Nanobody design against a Colletotrichum DUF7708 domain-containing protein

The target, a DUF7708 domain-containing protein from Colletotrichum, or possibly one domain of it: MNPSSQSNAGFQRAATKFKQSISKTLWDQFACDSNSLSSLNIEIKAIQKSHGEKGSLRNMARLGKFIEAMSQFGKVIEVFVNASEFVCFVWGPMKFLLGVAKTHLDTFDKLLDAYDQIGSAIPGHLLHKDMFREHQNLKVILEDYYSDVLQFHAEALKVLGRSR

The starting nanobody, numbered sequentially along its chain: QVQLQESGGGLVQAGGSLRLSCAASGSSLSIPVMGWYRQAPGKEREFVAAIFSDGDTEYADSVKGRFTISRDNAKNTVYLQMNSLKPEDTAVYYCAVIVLGPYTKYYWGQGTQVTVSS

This is the structural model for those sequences.
Amino acid sequence: MNPSSQSNAGFQRAATKFKQSISKTLWDQFACDSNSLSSLNIEIKAIQKSHGEKGSLRNMARLGKFIEAMSQFGKVIEVFVNASEFVCFVWGPMKFLLGVAKTHLDTFDKLLDAYDQIGSAIPGHLLHKDMFREHQNLKVILEDYYSDVLQFHAEALKVLGRSR
Amino acid sequence: QVQLQESGGGLVQAGGSLRLSCAASGSSLSIPVMGWYRQAPGKEREFVAAIFSDGDTEYADSVKGRFTISRDNAKNTVYLQMNSLKPEDTAVYYCAVIVLGPYTKYYWGQGTQVTVSS
């Protein structure tokens, strides 16, 4: 059975709601066409070095849980959300928020804690053990998780993207 | 504001070598990351190599062992030594600089053509 175009409606609703909740200017800054995981890793590594070299350790392991979770999640939902679309809604906003927050250590730490919590909240046992048992229930759970990630990005962008 | 000046491209036979260089000017600030990307006709621009201000490096799997990136921090210049060139390395090579500020910003050079003949 092909989990075809009608079966991705929940993912598309989440994406549409996210795009409607942010400004065109902010969307354009996500650079949705920039894009390899290599570029993401280089930018994150640069941010980590900038904090670590100042003699103050920033525990970037909190971001590592999110990155690992999103890498697995992106592969699981790739039949519904292609890789370039996933970049625009997950990796792009994350890079932007980390970049905006990097000069404000309290905000940066809170952002890392939030990503740690989001990454830890992924239903990992469902992705690993029960993925094919209840395909429709799994899809709804994955749609809800995707929607929650996008909603977090939308709310964080409202707060941090305003340059207050 | 960073301006980039690339040099060193050209035509070379397979198995040959080229050295690219790229000088960054227009900022007295330390540049956290310098690197190289490439774009073949009809393809998307892809990562080749990057070097951090502390000397740490990253390479695309397709060039590991053949290409070496280095930088001269005093001159804000990045180099790419390309050995054992293959026809599939043919592309326009772009110098890239990443500047960390309130927003991460990429600066790009004009590109230099590298052509590897079989």
């Amino acid at each position: 059975m092909n989990p075809s175009s009608q079966s991705n409606a929940g993912f598309q609703r989440a994406a549409t709601k996210f795009k409607q909740s942010i400004s065109k200017t902010l969307w354009d800054q996500f650079a949705c066409d920039s894009n390899s995981l290599s570029s993401l890793n280089i930018e994150i590594k640069a941010i980590q070095k900038s904090h670590g070299e100042k003699g103050s350790l920033r525990n970037m392991a909190r971001l590592g849980k999110f990155i690992e979770a999103m890498s697995q999640f992106g592969k699981v939902i790739e039949v519904f959300v292609n890789a370039s679309e996933f970049v625009c809604f997950v990796w792009g906003p994350m890079k932007f928020l980390l970049g905006v927050a990097k000069t404000h250590l309290d905000t940066f730490d809170k952002l890392l804690d939030a990503y740690d919590q989001i990454g830890s909240a992924i239903p990992g046992h469902l992705l690993h053990k029960d993925m094919f048992r209840e395909h429709q229930n799994l899809k709804v759970i994955l749609e809800d998780y995707y929607s929650d990630v996008l909603q977090f990005h939308a709310e964080a962008l409202k707060v941090l993207g305003r340059s207050r | 504001q960073v301006q980039l000046q690339e040099s060193g491209g050209g035509l070379v036979q397979a198995g040959g070598s080229l050295r690219l260089s790229c000088a960054a000017s227009g900022s007295s600030l330390s540049i956290p990351v310098m690197g190289w990307y490439r774009q073949a006709p009809g393809k998307e621009r892809e990562f080749v190599a990057a070097i951090f201000s502390d000397g740490d490096t990253e390479y695309a799997d397709s060039v590991k062992g053949r290409f070496t990136i280095s930088r001269d921090n005093a001159k804000n210049t990045v180099y790419l030594q390309m050995n054992s060139l293959k026809p599939e390395d043919t592309a326009v090579y772009y110098c890239a600089v990443i500047v960390l500020g309130p927003y991460t910003k990429y600066y790009w050079g004009q590109g230099t053509q590298v052509t590897v003949s079989s």

All structures and binding effects here are computed predictions, not laboratory measurements.

1. What does L100G+Y103M do to the nanobody's CDR3 loop? The design is predicted to bind worse. Binder L100 rests against target A46, a contact glycine cannot keep. Binder Y103 covers target F96 and V100, whereas methionine reaches only F96. Both mutations give up hydrophobic contact, a plausible cause, and the start remains the working design.

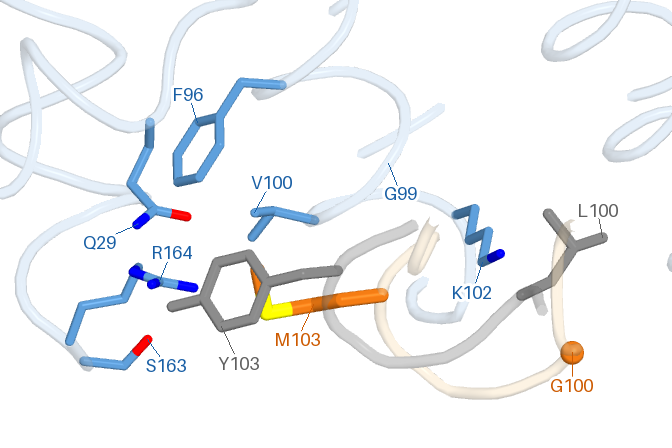
L100G and Y103M near target F96, V100 and K102, with old side chains gray, new ones orange and target residues blue. The close-ups each come from a single predicted structure, whose polar contacts are dashed; only those that persist from model to model count as bonds in the text.

2. How does V33I+I98V+T104G fare, spanning CDR1 and CDR3? It is predicted to bind far worse, with no reliable placement on the target. In the working design, binder V33 and I98 only graze target I42, while T104 leans on target E43. Glycine removes that side chain and may loosen the loop, but these modest contacts hardly explain so large a drop.

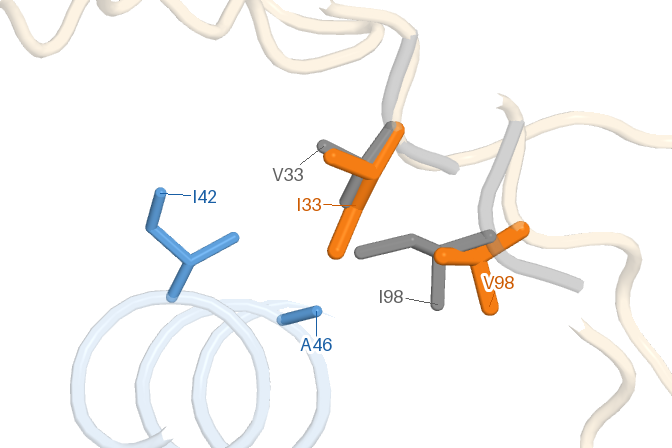
V33I and I98V overlaid on the earlier pose, by target I42 and A46.

3. What about F52A in CDR2, combined with G101W+Y103M? Far worse binding is predicted, and the complex becomes uncertain. Binder F52 lies across I42, K45, A46 and K49 of a target helix, a surface alanine is too small to cover. Binder G101 hydrogen-bonds through its backbone to target K102, where tryptophan could crowd the approach. Methionine again replaces the Y103 ring, so the cause may be shared.

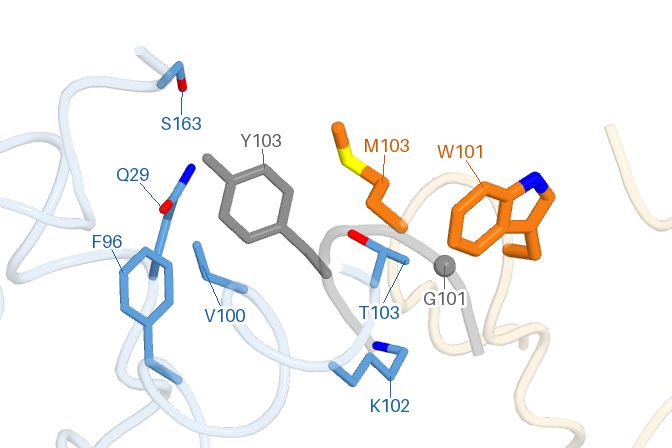
G101W and Y103M overlaid on the earlier pose, near target F96, V100 and K102.

4. Where does F52E+T104Y lead? To a design predicted to bind far worse, without a dependable pose. Glutamate might seem to suit target K45 and K49, but the binder's F52 ring lies against those lysines and against nonpolar I42 and A46, which offer a charge little. Tyrosine also adds bulk where binder T104 meets target E43.

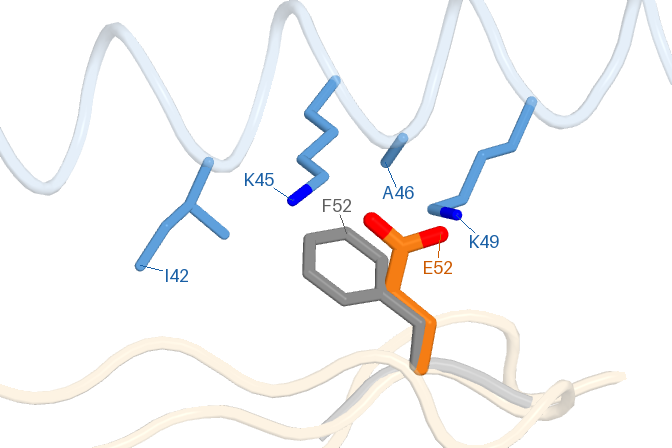
F52E overlaid on the earlier pose, with target I42, K45, A46 and K49.

5. And if the mutations are D56K+P102E+Y103M? The nanobody is predicted to bind far worse and finds no convincing position. Binder D56, in CDR2, forms salt bridges with target K45 and K49, so a lysine there probably turns attraction into repulsion. Binder P102 makes only faint contact, though replacing it could reshape CDR3, and the Y103 ring is lost too.

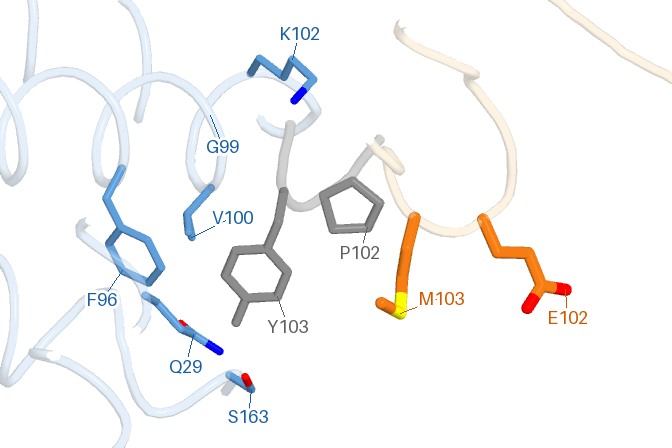
P102E and Y103M overlaid on the earlier pose, near target F96, G99, V100 and K102.

6. What comes of A50V+L100F+Y103N? This one is predicted to bind better and becomes the working design. Binder V50 keeps alanine's contact with target I42, and F100 spreads over target I42, E43 and A46, where leucine met only A46. Binder N103 lets go of target F96 and V100, so that patch appears dispensable.

The pose also shifts. Binder F47 and T57 gain backbone hydrogen bonds to target N35 and K45, respectively, while binder Y37 loses its bond to target S39, and T104 and Y106 loosen from target E43. Broader hydrophobic cover may drive the gain, but no mutation is tested alone.

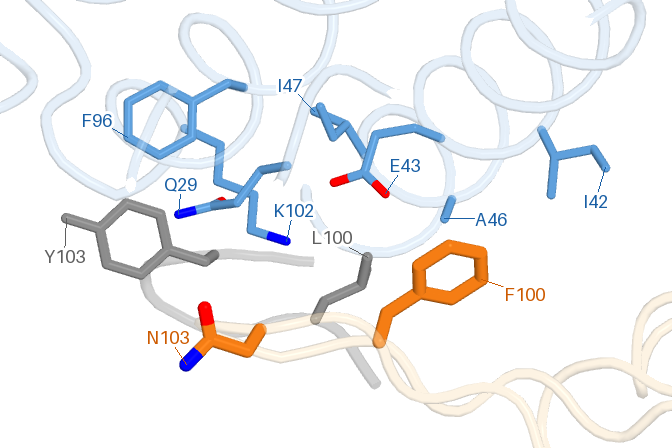
L100F and Y103N with target I42, E43, A46 and F96.

7. How does the new working design take F100N+G101N+Y106F, all in CDR3? It is predicted to bind far worse, and its placement is unresolved. Small, polar asparagine is unlikely to replace the F100 ring against target I42, E43 and A46. Binder G101 and Y106 only brush the target in this pose, so their contacts explain little.

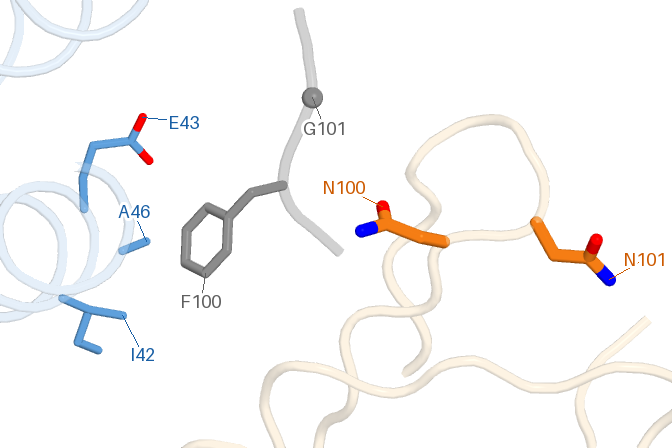
F100N and G101N overlaid on the earlier pose, by target I42, E43 and A46.

8. What happens with D54S+F100Y? The prediction is for far worse binding, with no trustworthy complex. In CDR2, serine gives up the salt bridge from binder D54 to target K49. Tyrosine keeps the ring at binder position 100 but adds a hydroxyl, which may lack room or a partner near target I42, E43 and A46. Either could be responsible.

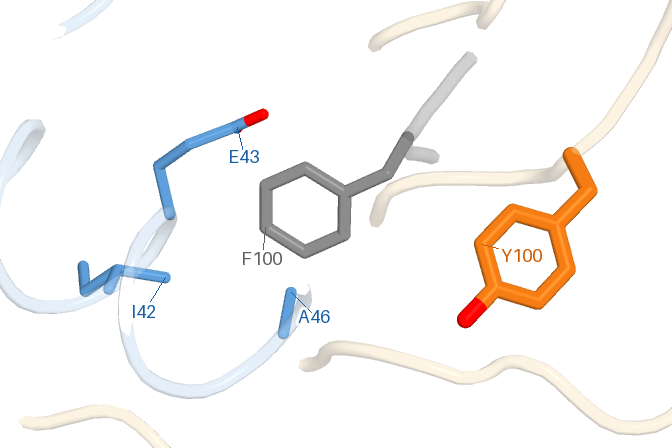
F100Y overlaid on the earlier pose, by target I42, E43 and A46.

9. What does V50Y+D56Y+E58K bring to CDR2? The design is predicted to bind far worse and does not settle on the target. Binder D56 pairs with target K45 and K49, and E58 with K45. Neutralizing one acid and reversing the other probably undoes this charge match, while tyrosine may be too large where binder V50 meets target I42.

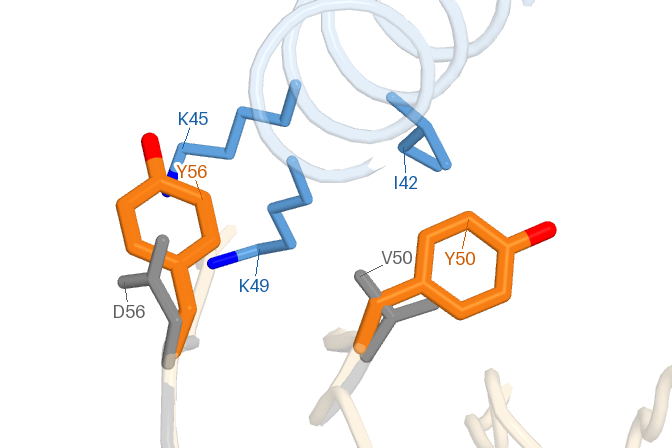
V50Y and D56Y overlaid on the earlier pose, with target I42, K45 and K49.

10. How does CDR3 respond to I98L+N103S+T104D? Better binding is predicted, and all three mutations enter the working design. Binder L98 reaches target E43, where isoleucine had no lasting contact, while S103 merely skims target F96, V100 and R164. Binder D104 sits against target E43 and G99 and forms a salt bridge with target K102, which may outweigh the like charge of E43 nearby.

Elsewhere, binder V33 settles against target I42, and F100 gains target I47 and K102. Binder E44 moves away from the similarly charged target D33, though binder F47 loses target N35 and S38. The credit belongs to the combination.

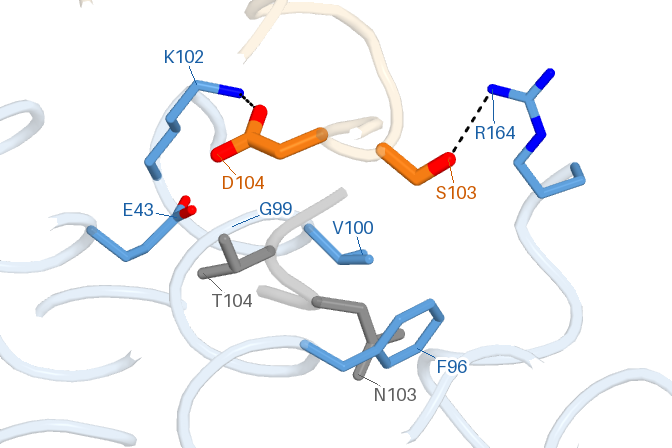
N103S and T104D, with the old binder overlaid on the new pose, near target E43, G99 and K102.

11. What follows from S53R in CDR2 together with Y106T in CDR3? The pair is predicted to bind better and is carried forward. Binder S53 has no stable contact, but the longer, positive arginine forms a salt bridge with target E53. Binder Y106, which in the preceding design bonds to target E43 again and rests on K95, gives way to a threonine that just grazes K95. The new bridge is the likelier source of the gain.

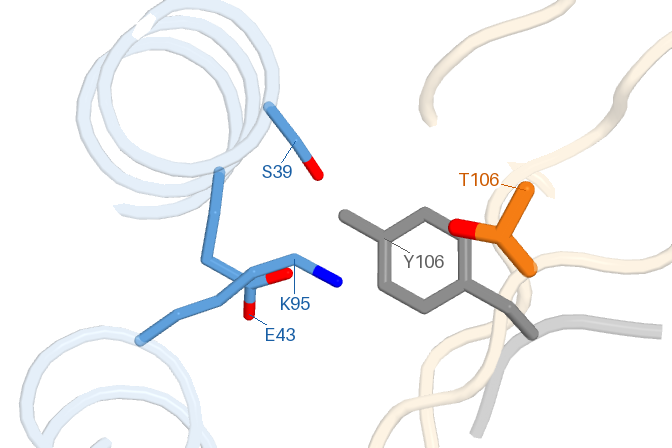
Y106T with target S39, E43 and K95.

12. What is the effect of F100H+S103L+D104K? The result is predicted to bind far worse, with no credible pose. Histidine is smaller and more polar than binder F100, which now lies against target A46, I47 and K102. Lysine at binder position 104 might favor target E43, but it replaces the salt bridge to target K102 with likely repulsion. Binder S103 has little contact to lose.

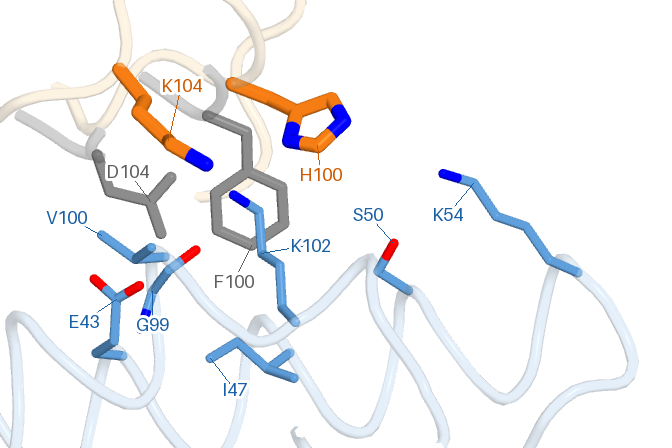
F100H and D104K overlaid on the earlier pose, near target E43, I47 and K102.

13. How does D54N+D56G+G101P turn out? Predicted binding is far worse, and the docking is uncertain. Both binder aspartates lose their charge, leaving target K49 without its salt-bridge partners and K45 with only binder E58. Proline also restricts the backbone just where binder G101 hydrogen-bonds to target K102.

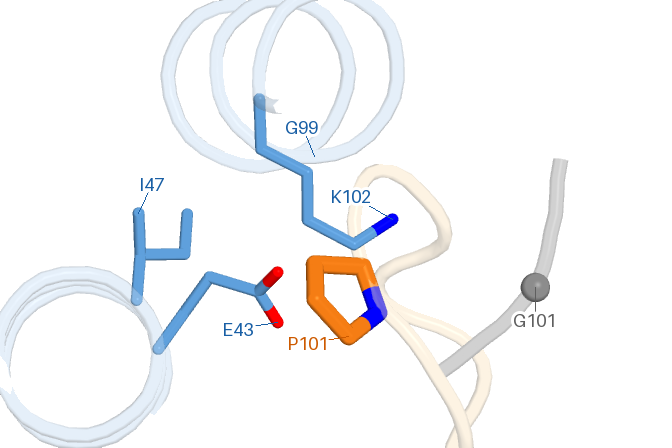
G101P overlaid on the earlier pose, near target E43, I47, G99 and K102.

14. And P102L+D104Y, in CDR3? This design is predicted to bind far worse, with no clear place on the target. Tyrosine cannot supply the charge that pairs binder D104 with target K102, and may crowd target E43 and G99. Binder P102 scarcely meets target G99 and V100, so any cost of replacing it probably lies in loop shape.

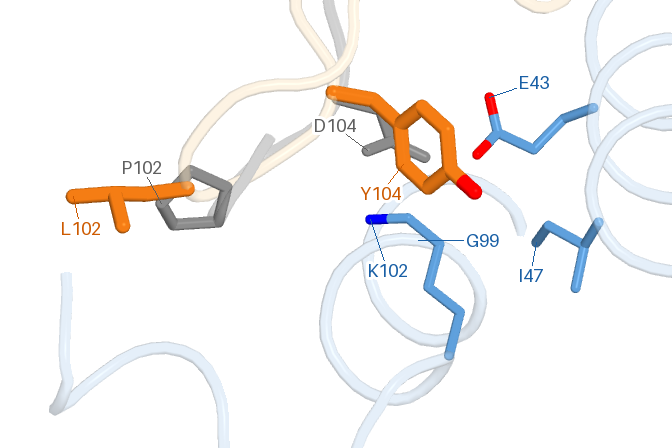
P102L and D104Y overlaid on the earlier pose, near target E43, G99 and K102.

15. What does D56N+G101L do? It is predicted to bind far worse, leaving the pose in doubt. Asparagine has roughly the shape of binder D56 but no charge for target K45 and K49. Leucine adds bulk where the binder's G101 backbone meets target K102. Both are plausible causes, and this design cannot separate them.

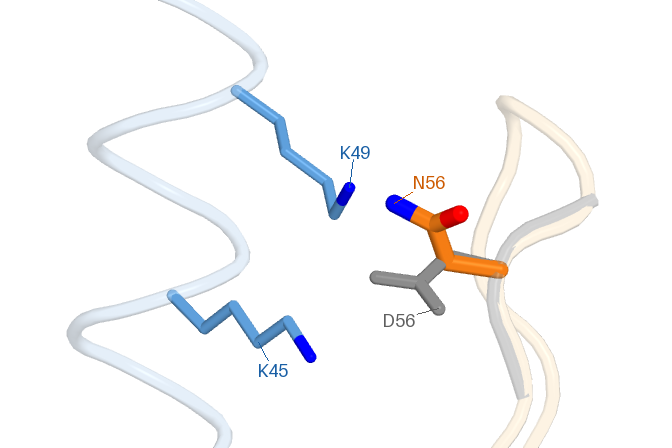
D56N overlaid on the earlier pose, with target K45 and K49.

16. What if the mutations are all nonpolar, as in V50I+L98F+P102V? Far worse binding is predicted, without a reliable complex. Binder V50 already touches target I42, and L98 touches target E43, so larger side chains may overfill those spaces. Valine also removes proline's constraint on CDR3. Extra hydrophobic bulk seems useful only where it fits.

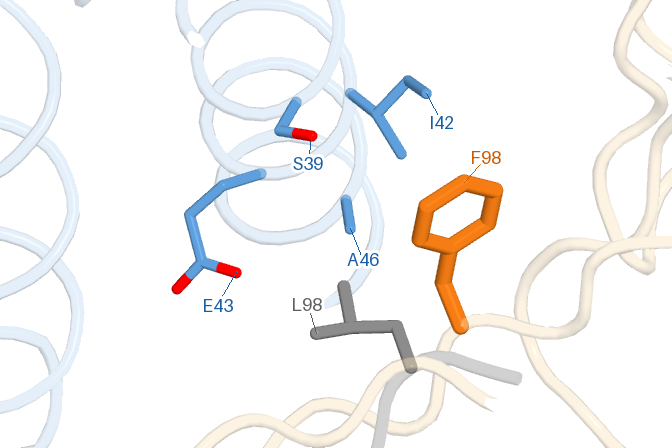
L98F with target S39, I42, E43 and A46.

17. How does F52Y+F100Y+G101K compare? It is predicted to bind far worse, and no firm pose emerges. Hydroxyls are added to binder F52, against target K45, A46 and K49, and to F100, against target A46, I47 and K102, where they may be costly to bury. Lysine replacing binder G101 also brings positive charge near target K102, so the hydroxyls cannot be singled out.

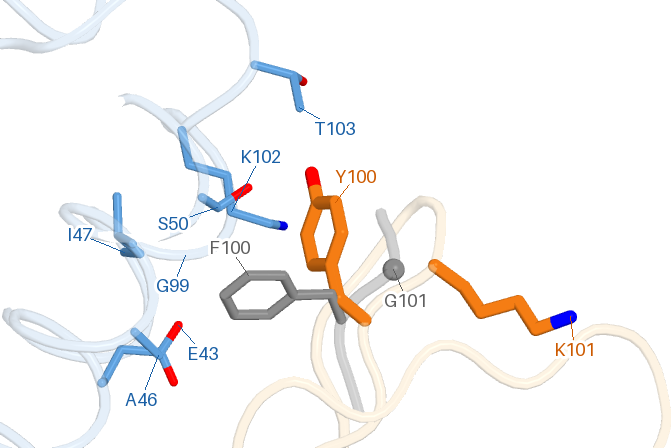
F100Y and G101K overlaid on the earlier pose, near target A46, I47 and K102.

18. What becomes of R53I+L98V+G101R? The nanobody is predicted to bind far worse and lacks a dependable placement. Isoleucine forfeits the salt bridge from binder R53 to target E53, and valine may fall short of target E43, which binder L98 reaches. Arginine adds bulk and positive charge where binder G101 bonds to target K102.

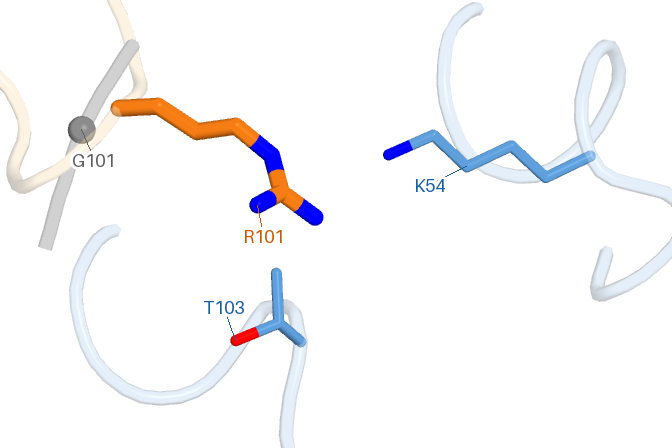
G101R overlaid on the earlier pose, near target K54 and T103.

Design 11 is the best overall. It carries A50V+S53R+I98L+L100F+Y103S+T104D+Y106T and is predicted to bind far better than the start, with a confidently modelled interface.

Its sequence: QVQLQESGGGLVQAGGSLRLSCAASGSSLSIPVMGWYRQAPGKEREFVAVIFRDGDTEYADSVKGRFTISRDNAKNTVYLQMNSLKPEDTAVYYCAVLVFGPSDKTYWGQGTQVTVSS

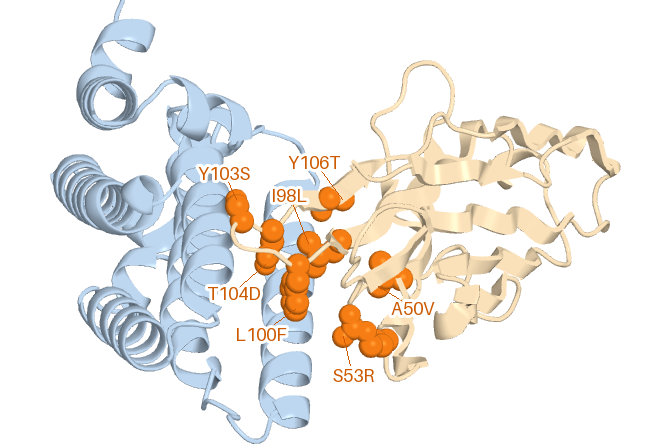
The whole final complex, with the target pale blue, the binder pale orange and side chains that differ from the start as orange spheres.

What does this target want from a binder? The predictions favor well-fitted nonpolar side chains along its helix from I42 to K49: binder V33 and V50 against I42, L98 against E43, F52 across K45, A46 and K49, and F100 against A46 and I47. Around these, they favor matched charges: binder acids D54, D56 and E58 facing target K45 and K49, binder R53 facing target E53, and binder D104 facing target K102. Binder G101 adds a backbone hydrogen bond to that same lysine, and the framework contacts target S34 and N35. Small polar residues suffice at binder positions 103 and 106.

The predictions argue against removing or reversing those binder charges, making F52 or F100 smaller or more polar, enlarging V50 or L98, and replacing G101 or P102. Since every design changes several residues at once, each of these preferences is an inference from combinations.